User: Which surface of the bacterial addiction module toxin RelE does this nanobody cover?

Target: MRIFATTAYERAIRKLITDVAREEMESTIAAKPDGSLRIPGTGGIRKLRWAGSGRGKRGGIRVIYYYSATLDSVYMLTAYAKADRDDLTPTDKRVLSRLVAAIKKGGAEG

Starting nanobody: QVQLVESGGGLVQAGGSLRLSCAASGSISGADGVGWYRQAPGKQRELVAAIYLLGIIIYADSVKGRFTLSRDNAKNTVYLQMNSLKPEDTAVYYCNVLLGGNYWGQGTQVTVSS

Predicted complex (target, then binder):
Amino acid sequence: MRIFATTAYERAIRKLITDVAREEMESTIAAKPDGSLRIPGTGGIRKLRWAGSGRGKRGGIRVIYYYSATLDSVYMLTAYAKADRDDLTPTDKRVLSRLVAAIKKGGAEG
Amino acid sequence: QVQLVESGGGLVQAGGSLRLSCAASGSISGADGVGWYRQAPGKQRELVAAIYLLGIIIYADSVKGRFTLSRDNAKNTVYLQMNSLKPEDTAVYYCNVLLGGNYWGQGTQVTVSS
Repeated sequence: MRIFATTAYERAIRKLITDVAREEMESTIAAKPDGSLRIPGTGGIRKLRWAGSGRGKRGGIRVIYYYSATLDSVYMLTAYAKADRDDLTPTDKRVLSRLVAAIKKGGAEG
Repeated sequence: QVQLVESGGGLVQAGGSLRLSCAASGSISGADGVGWYRQAPGKQRELVAAIYLLGIIIYADSVKGRFTLSRDNAKNTVYLQMNSLKPEDTAVYYCNVLLGGNYWGQGTQVTVSS
């Protein structure tokens, strides 16, 4: 299992949770990468709701990732605090879907 | 149609550096992805580094902190600066551009001796 992190994810996650909480959350995803619900219309992007230590359930974060069983890989795309937004915008979904399509195309045609 | 030509591969001792270049026959500024893959004998081709739309970059974990991906849009060229090279980095390195189609270069051999 490979875990990739986009630069957008790296910047976002550092502002949201501690390094210890991040390691716990990423390990949870790696253990069951297909366990989170897919976001409809995104080509397989998933959203994990993570409470994490120190934030409680009300102050949790949302982690956006893509899992490819074929490539045996998880791609950490972005993250945000629930307090800052309810969901991804239609524009966010379009951008992330194009990114996932590019990842699939480069990997599958190799 | 886009043609890609890699250069800069070769033989280098462990701890050394190489800079790979990938020259495109036309503009790559509109590409959804530009980057490098590598394939070692008996292994699957793997992503090394890519710049995606909106400047989002992904590096393979095995190369983070050692390799730097960049591009020069004026020259339609993508670069991979490879520092602190290890024998495990030995592979054929392929340039890849996603611009309407999926384009690959011919590959350039990188061999890192101990």

Reply: It covers RelE's N-terminal strand, around F4 and T6, and a C-terminal helix bearing R98, L99, A102, I103 and K105. Numbering is sequential along each chain, with no antibody scheme. Structures and outcomes alike are computed, not measured: each verdict reflects how a structure prediction model rates the interface. Each variant modifies the incumbent, the best nanobody so far, and is compared with it.

User: What does Y59→K do in CDR2?

Reply: It is predicted to be neutral, so the incumbent stays. The tyrosine only grazes target F4, and lysine only grazes F4 and A5, so there seems to be little side-chain contact to lose or gain.

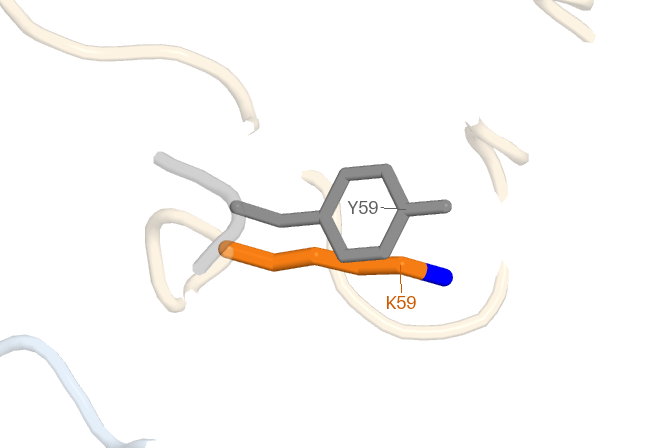
Y59→K, with the old side chain gray and the new one orange; target residues, blue in these close-ups, are too distant to appear. In every panel, a dashed line is a polar contact in that particular model; the text follows the consensus of the predictions, so the two can differ.

User: And N96→H in CDR3?

Reply: The modelled interface deteriorates, and the variant has no reliable pose. The asparagine merely brushes target G106, so its contacts do not explain the loss, though a ring may be hard to fit here.

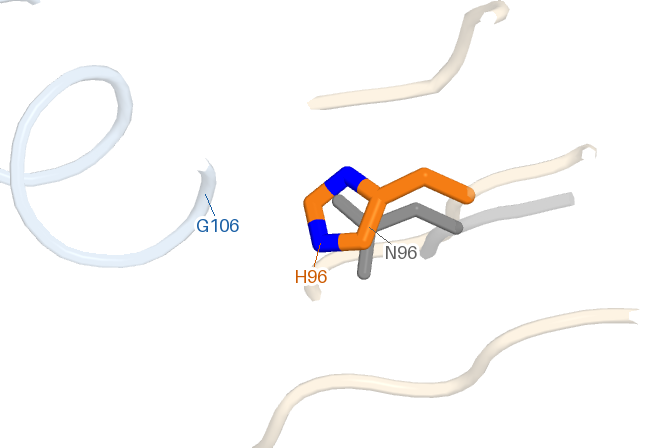
N96→H beside target G106.

User: What about Y52→W + L53→W in CDR2?

Reply: The pair is predicted to be deleterious. Binder Y52 rests on target L99, A102 and I103, and binder L53 on target R98. With two tryptophans the placement becomes uncertain. They may crowd the helix, but neither is tested alone.

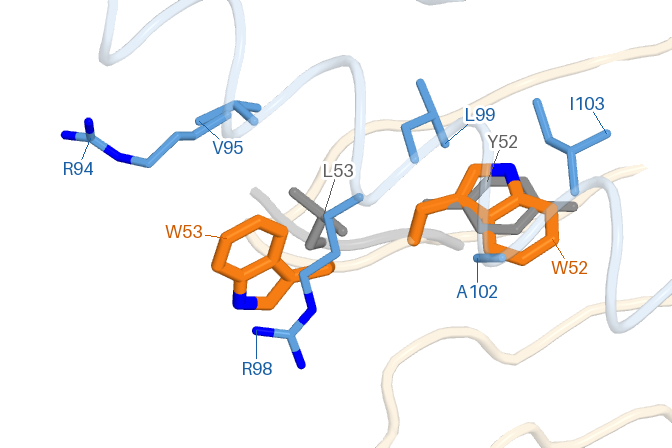
Y52→W + L53→W with target R98, L99, A102 and I103.

User: How does N102→F fare in CDR3?

Reply: It is predicted to be damaging, with no dependable pose. The asparagine hydrogen-bonds to target E109 and the backbone of target K105. Phenylalanine's side chain can form neither bond and needs more room.

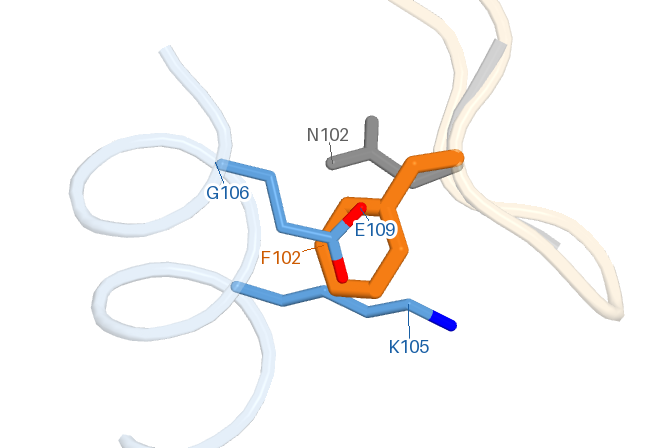
N102→F, laid onto the incumbent's pose, with target K105, G106 and E109.

User: And D32→F + G100→A, in CDR1 and CDR3?

Reply: The modelled interface deteriorates. In the incumbent, binder D32 forms a salt bridge with target R98, and the backbone of binder G100 hydrogen-bonds to target K105. The variant cannot be placed with confidence. Losing the charge or restricting the loop could each contribute.

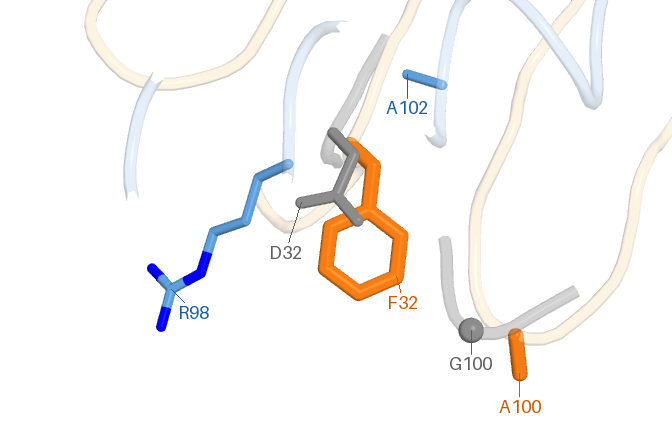
D32→F + G100→A with target R98 and A102.

User: What comes of Y52→F + G100→L?

Reply: This combination is predicted to be deleterious and leaves the pose unresolved. Phenylalanine retains the ring that meets target L99, A102 and I103, while leucine adds bulk where the binder's backbone meets target K105. The pair cannot show which change matters.

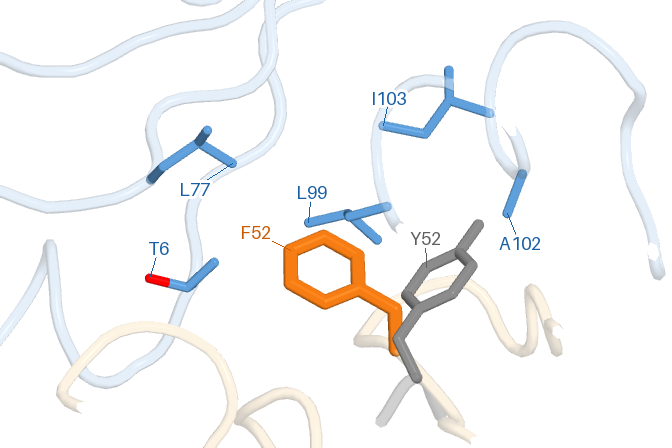
Y52→F with target T6, L99, A102 and I103.

User: What about Y52→I + L53→I?

Reply: The modelled interface deteriorates, and no trustworthy pose emerges. Both side chains are hydrophobic, but isoleucine branches close to the backbone and may fit target R98, L99, A102 and I103 less well than the original ring and leucine.

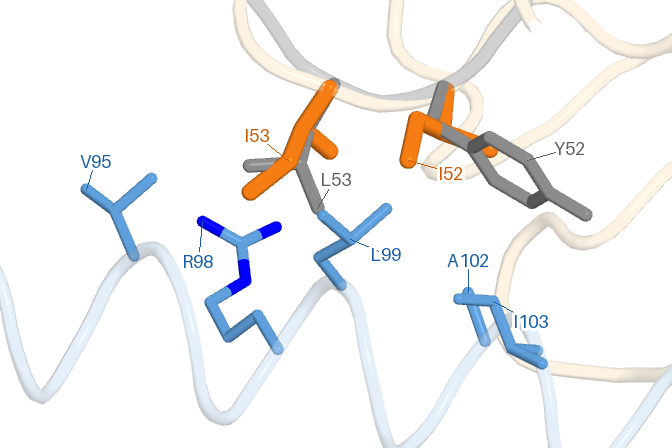
Y52→I + L53→I, laid onto the incumbent's pose, with target R98, L99, A102 and I103.

User: And D32→N by itself?

Reply: It is predicted to be damaging, and the pose is uncertain. Asparagine keeps roughly the shape of aspartate but lacks its charge, which suggests that the salt bridge to target R98 matters.

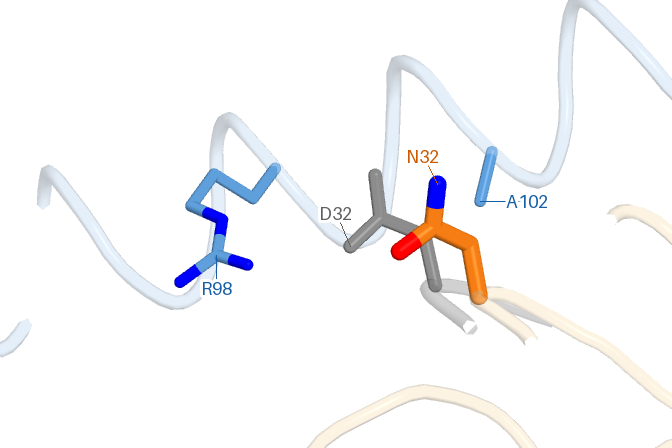
D32→N with target R98 and A102.

User: What does G55→T do in CDR2?

Reply: It is predicted to be deleterious, without a convincing pose. The glycine scarcely reaches target T7, so contacts offer little explanation. The loop may need a backbone shape that glycine adopts more easily than threonine.

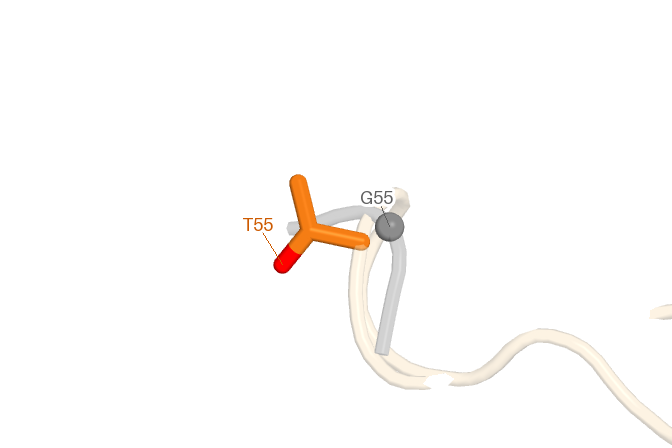
G55→T, laid onto the incumbent's pose, with no target residue near enough to draw.

User: How about L98→Y + N102→K in CDR3?

Reply: The modelled interface deteriorates. Binder L98 lies against target A102 and K105, while binder N102 bonds to target E109 and the K105 backbone. Lysine could in principle pair with E109, but the variant has no reliable pose, and the two effects are not separated here.

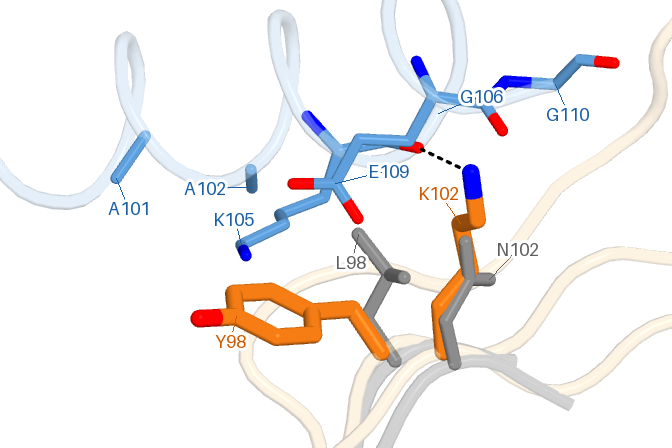
L98→Y + N102→K with target A101, A102, K105 and E109.

User: And N102→S?

Reply: It is predicted to be tolerated, and the incumbent stays. Serine loses both hydrogen bonds and only brushes target K105. Those bonds therefore seem dispensable, and the trouble with phenylalanine may be its size.

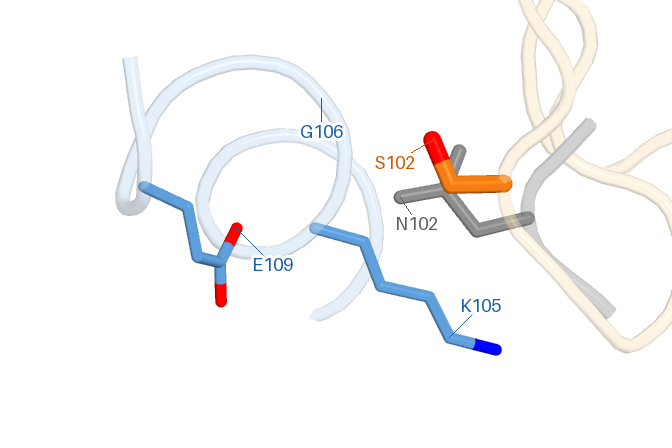
N102→S with target K105, G106 and E109.

User: What happens with Y52→N?

Reply: The modelled interface deteriorates, and the binder's placement is doubtful. A small polar amide probably cannot replace an aromatic ring over the hydrophobic patch of target L99, A102 and I103.

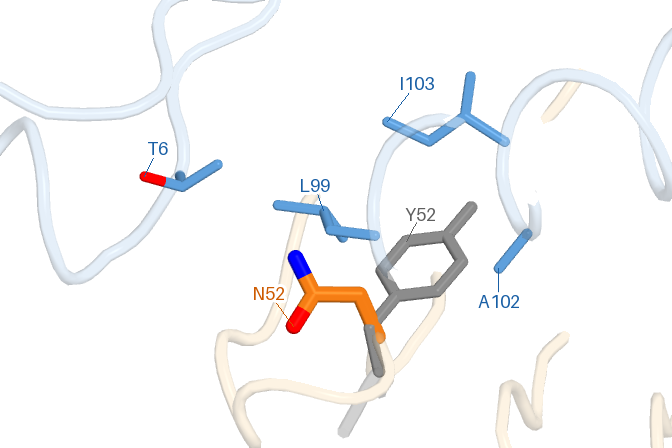
Y52→N, laid onto the incumbent's pose, with target T6, L99, A102 and I103.

User: And D32→W + Y52→V?

Reply: Together they are predicted to be damaging, with no dependable pose. The variant removes both the charge facing target R98 and the ring covering target L99, A102 and I103. Either loss could suffice.

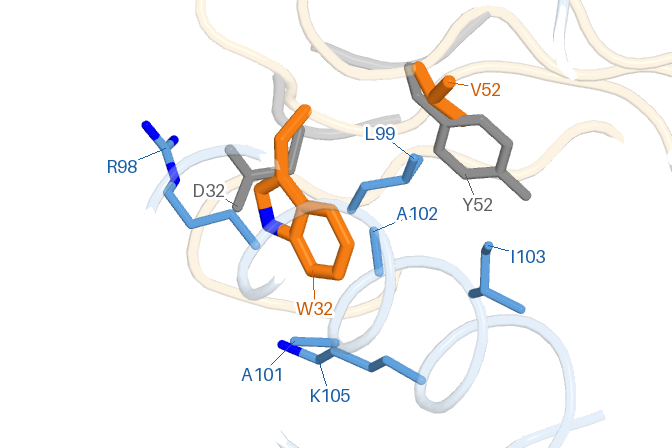
D32→W + Y52→V with target R98, L99, A102 and I103.

User: What does L98→Y do by itself?

Reply: It is predicted to be beneficial, and this variant becomes the incumbent. Tyrosine keeps leucine's contacts with target A102 and K105 and also reaches A101, plausibly covering more of the helix. Elsewhere, binder L53 gains target V95, while binder I56 loses target L99. The result points to N102→K as the liability in the earlier pair.

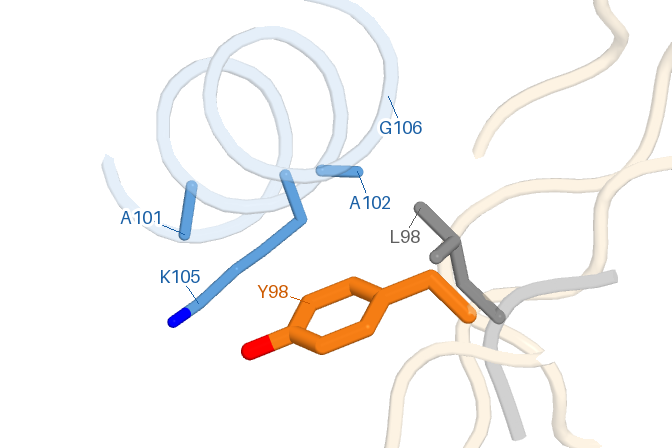
L98→Y with target A101, A102, K105 and G106.

User: And N102→H on this incumbent?

Reply: The modelled interface deteriorates sharply, and no credible pose remains. The asparagine lies against target K105 and hydrogen-bonds to its backbone and to target E109. Histidine can form hydrogen bonds too, so size is the likelier problem, consistent with the phenylalanine, lysine and serine variants.

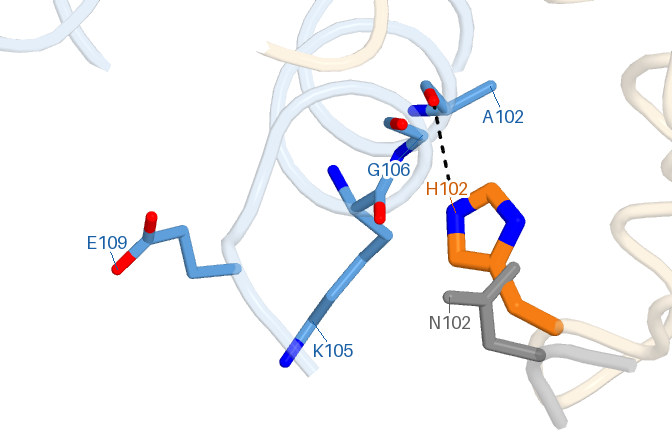
N102→H with target A102, K105, G106 and E109.

User: What about I58→G + Y98→Q, in CDR2 and CDR3?

Reply: The pair is predicted to be advantageous and becomes the incumbent. Isoleucine sits against target F4, T6 and I103, whereas glycine only skims target F4 through T7. Glutamine keeps target A102 and K105 but gives up A101.

Meanwhile, binder Y52 gains target F4, and binder Y59 gains contact with target T7 and a backbone-to-backbone hydrogen bond with target A5. Removing the isoleucine side chain may let CDR2 settle closer to the target strand, though neither change can be credited alone.

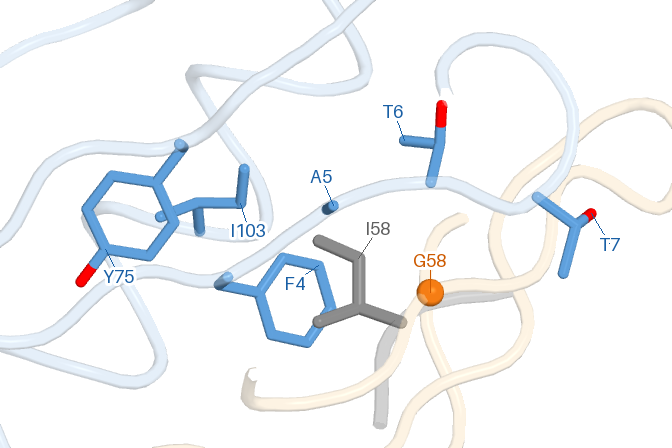
I58→G with target F4, A5, T6, T7 and I103.

User: How does I56→W fare in CDR2?

Reply: It is predicted to be strongly deleterious. Isoleucine contacts target T6, while tryptophan reaches T6, A8, T78, V95, L96 and L99, and binder L53 loses its contact with target L99. The large ring may wedge between strand and helix and disturb its neighbours, so touching more of the target need not mean a better fit.

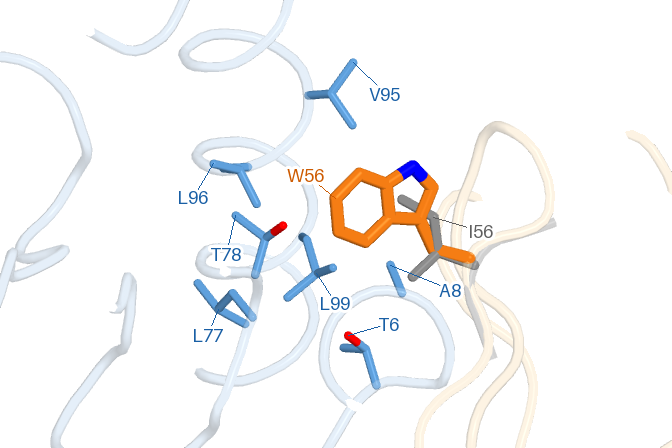
I56→W with target T6, A8, T78, V95, L96 and L99.

User: And Y52→F by itself?

Reply: The modelled interface improves, making this the incumbent. Phenylalanine keeps tyrosine's contacts with target F4, L99, A102 and I103, and binder I56 regains target L99. A ring without a hydroxyl probably suits this nonpolar patch better. That casts suspicion on G100→L in the earlier pair, although the background differs.

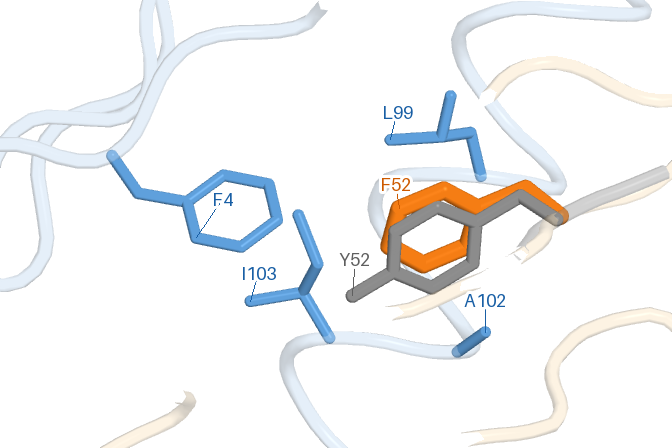
Y52→F with target F4, L99, A102 and I103.

User: Which design is best overall?

Reply: The one carrying Y52→F + I58→G + L98→Q, with position 98 reached by way of tyrosine. Its modelled interface is confident and far better than that of the start.

Final nanobody: QVQLVESGGGLVQAGGSLRLSCAASGSISGADGVGWYRQAPGKQRELVAAIFLLGIIGYADSVKGRFTLSRDNAKNTVYLQMNSLKPEDTAVYYCNVQLGGNYWGQGTQVTVSS

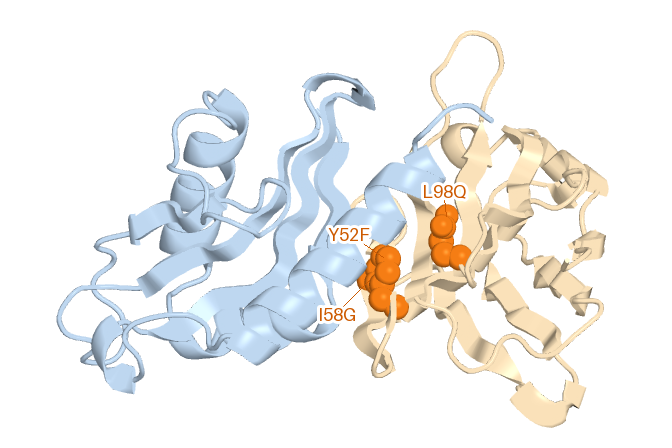
The final complex, with the target pale blue, the binder pale orange and side chains that differ from the start as orange spheres.

User: What does this target want from a binder?

Reply: The predictions favor a hydrophobic centre, with phenylalanine at binder position 52 against target F4, L99, A102 and I103. Around it, binder L53, L54 and I56 supply medium-sized aliphatic contacts to target V95, L99 and T6.

Along the target's N-terminal segment, the favored design makes backbone hydrogen bonds from binder I57, Y59 and D61 to target T7, A5 and I3. Glycine at binder position 58, tested only alongside glutamine at 98, may make room for this pairing. That glutamine lies against target A102 and K105, where tyrosine also does well.

At the edges, the predictions favor a negative charge at binder position 32 for target R98, and a small polar side chain, asparagine or serine, at binder position 102. Framework residues E46 and K64 form salt bridges with target R2 and E10, though neither is varied.

On the binder, the predictions argue against neutralizing D32, losing the ring at 52, or placing tryptophan at 56, threonine at 55, histidine at 96 or a large side chain at 102. Replacing G100 is also suspect, although that change is never isolated.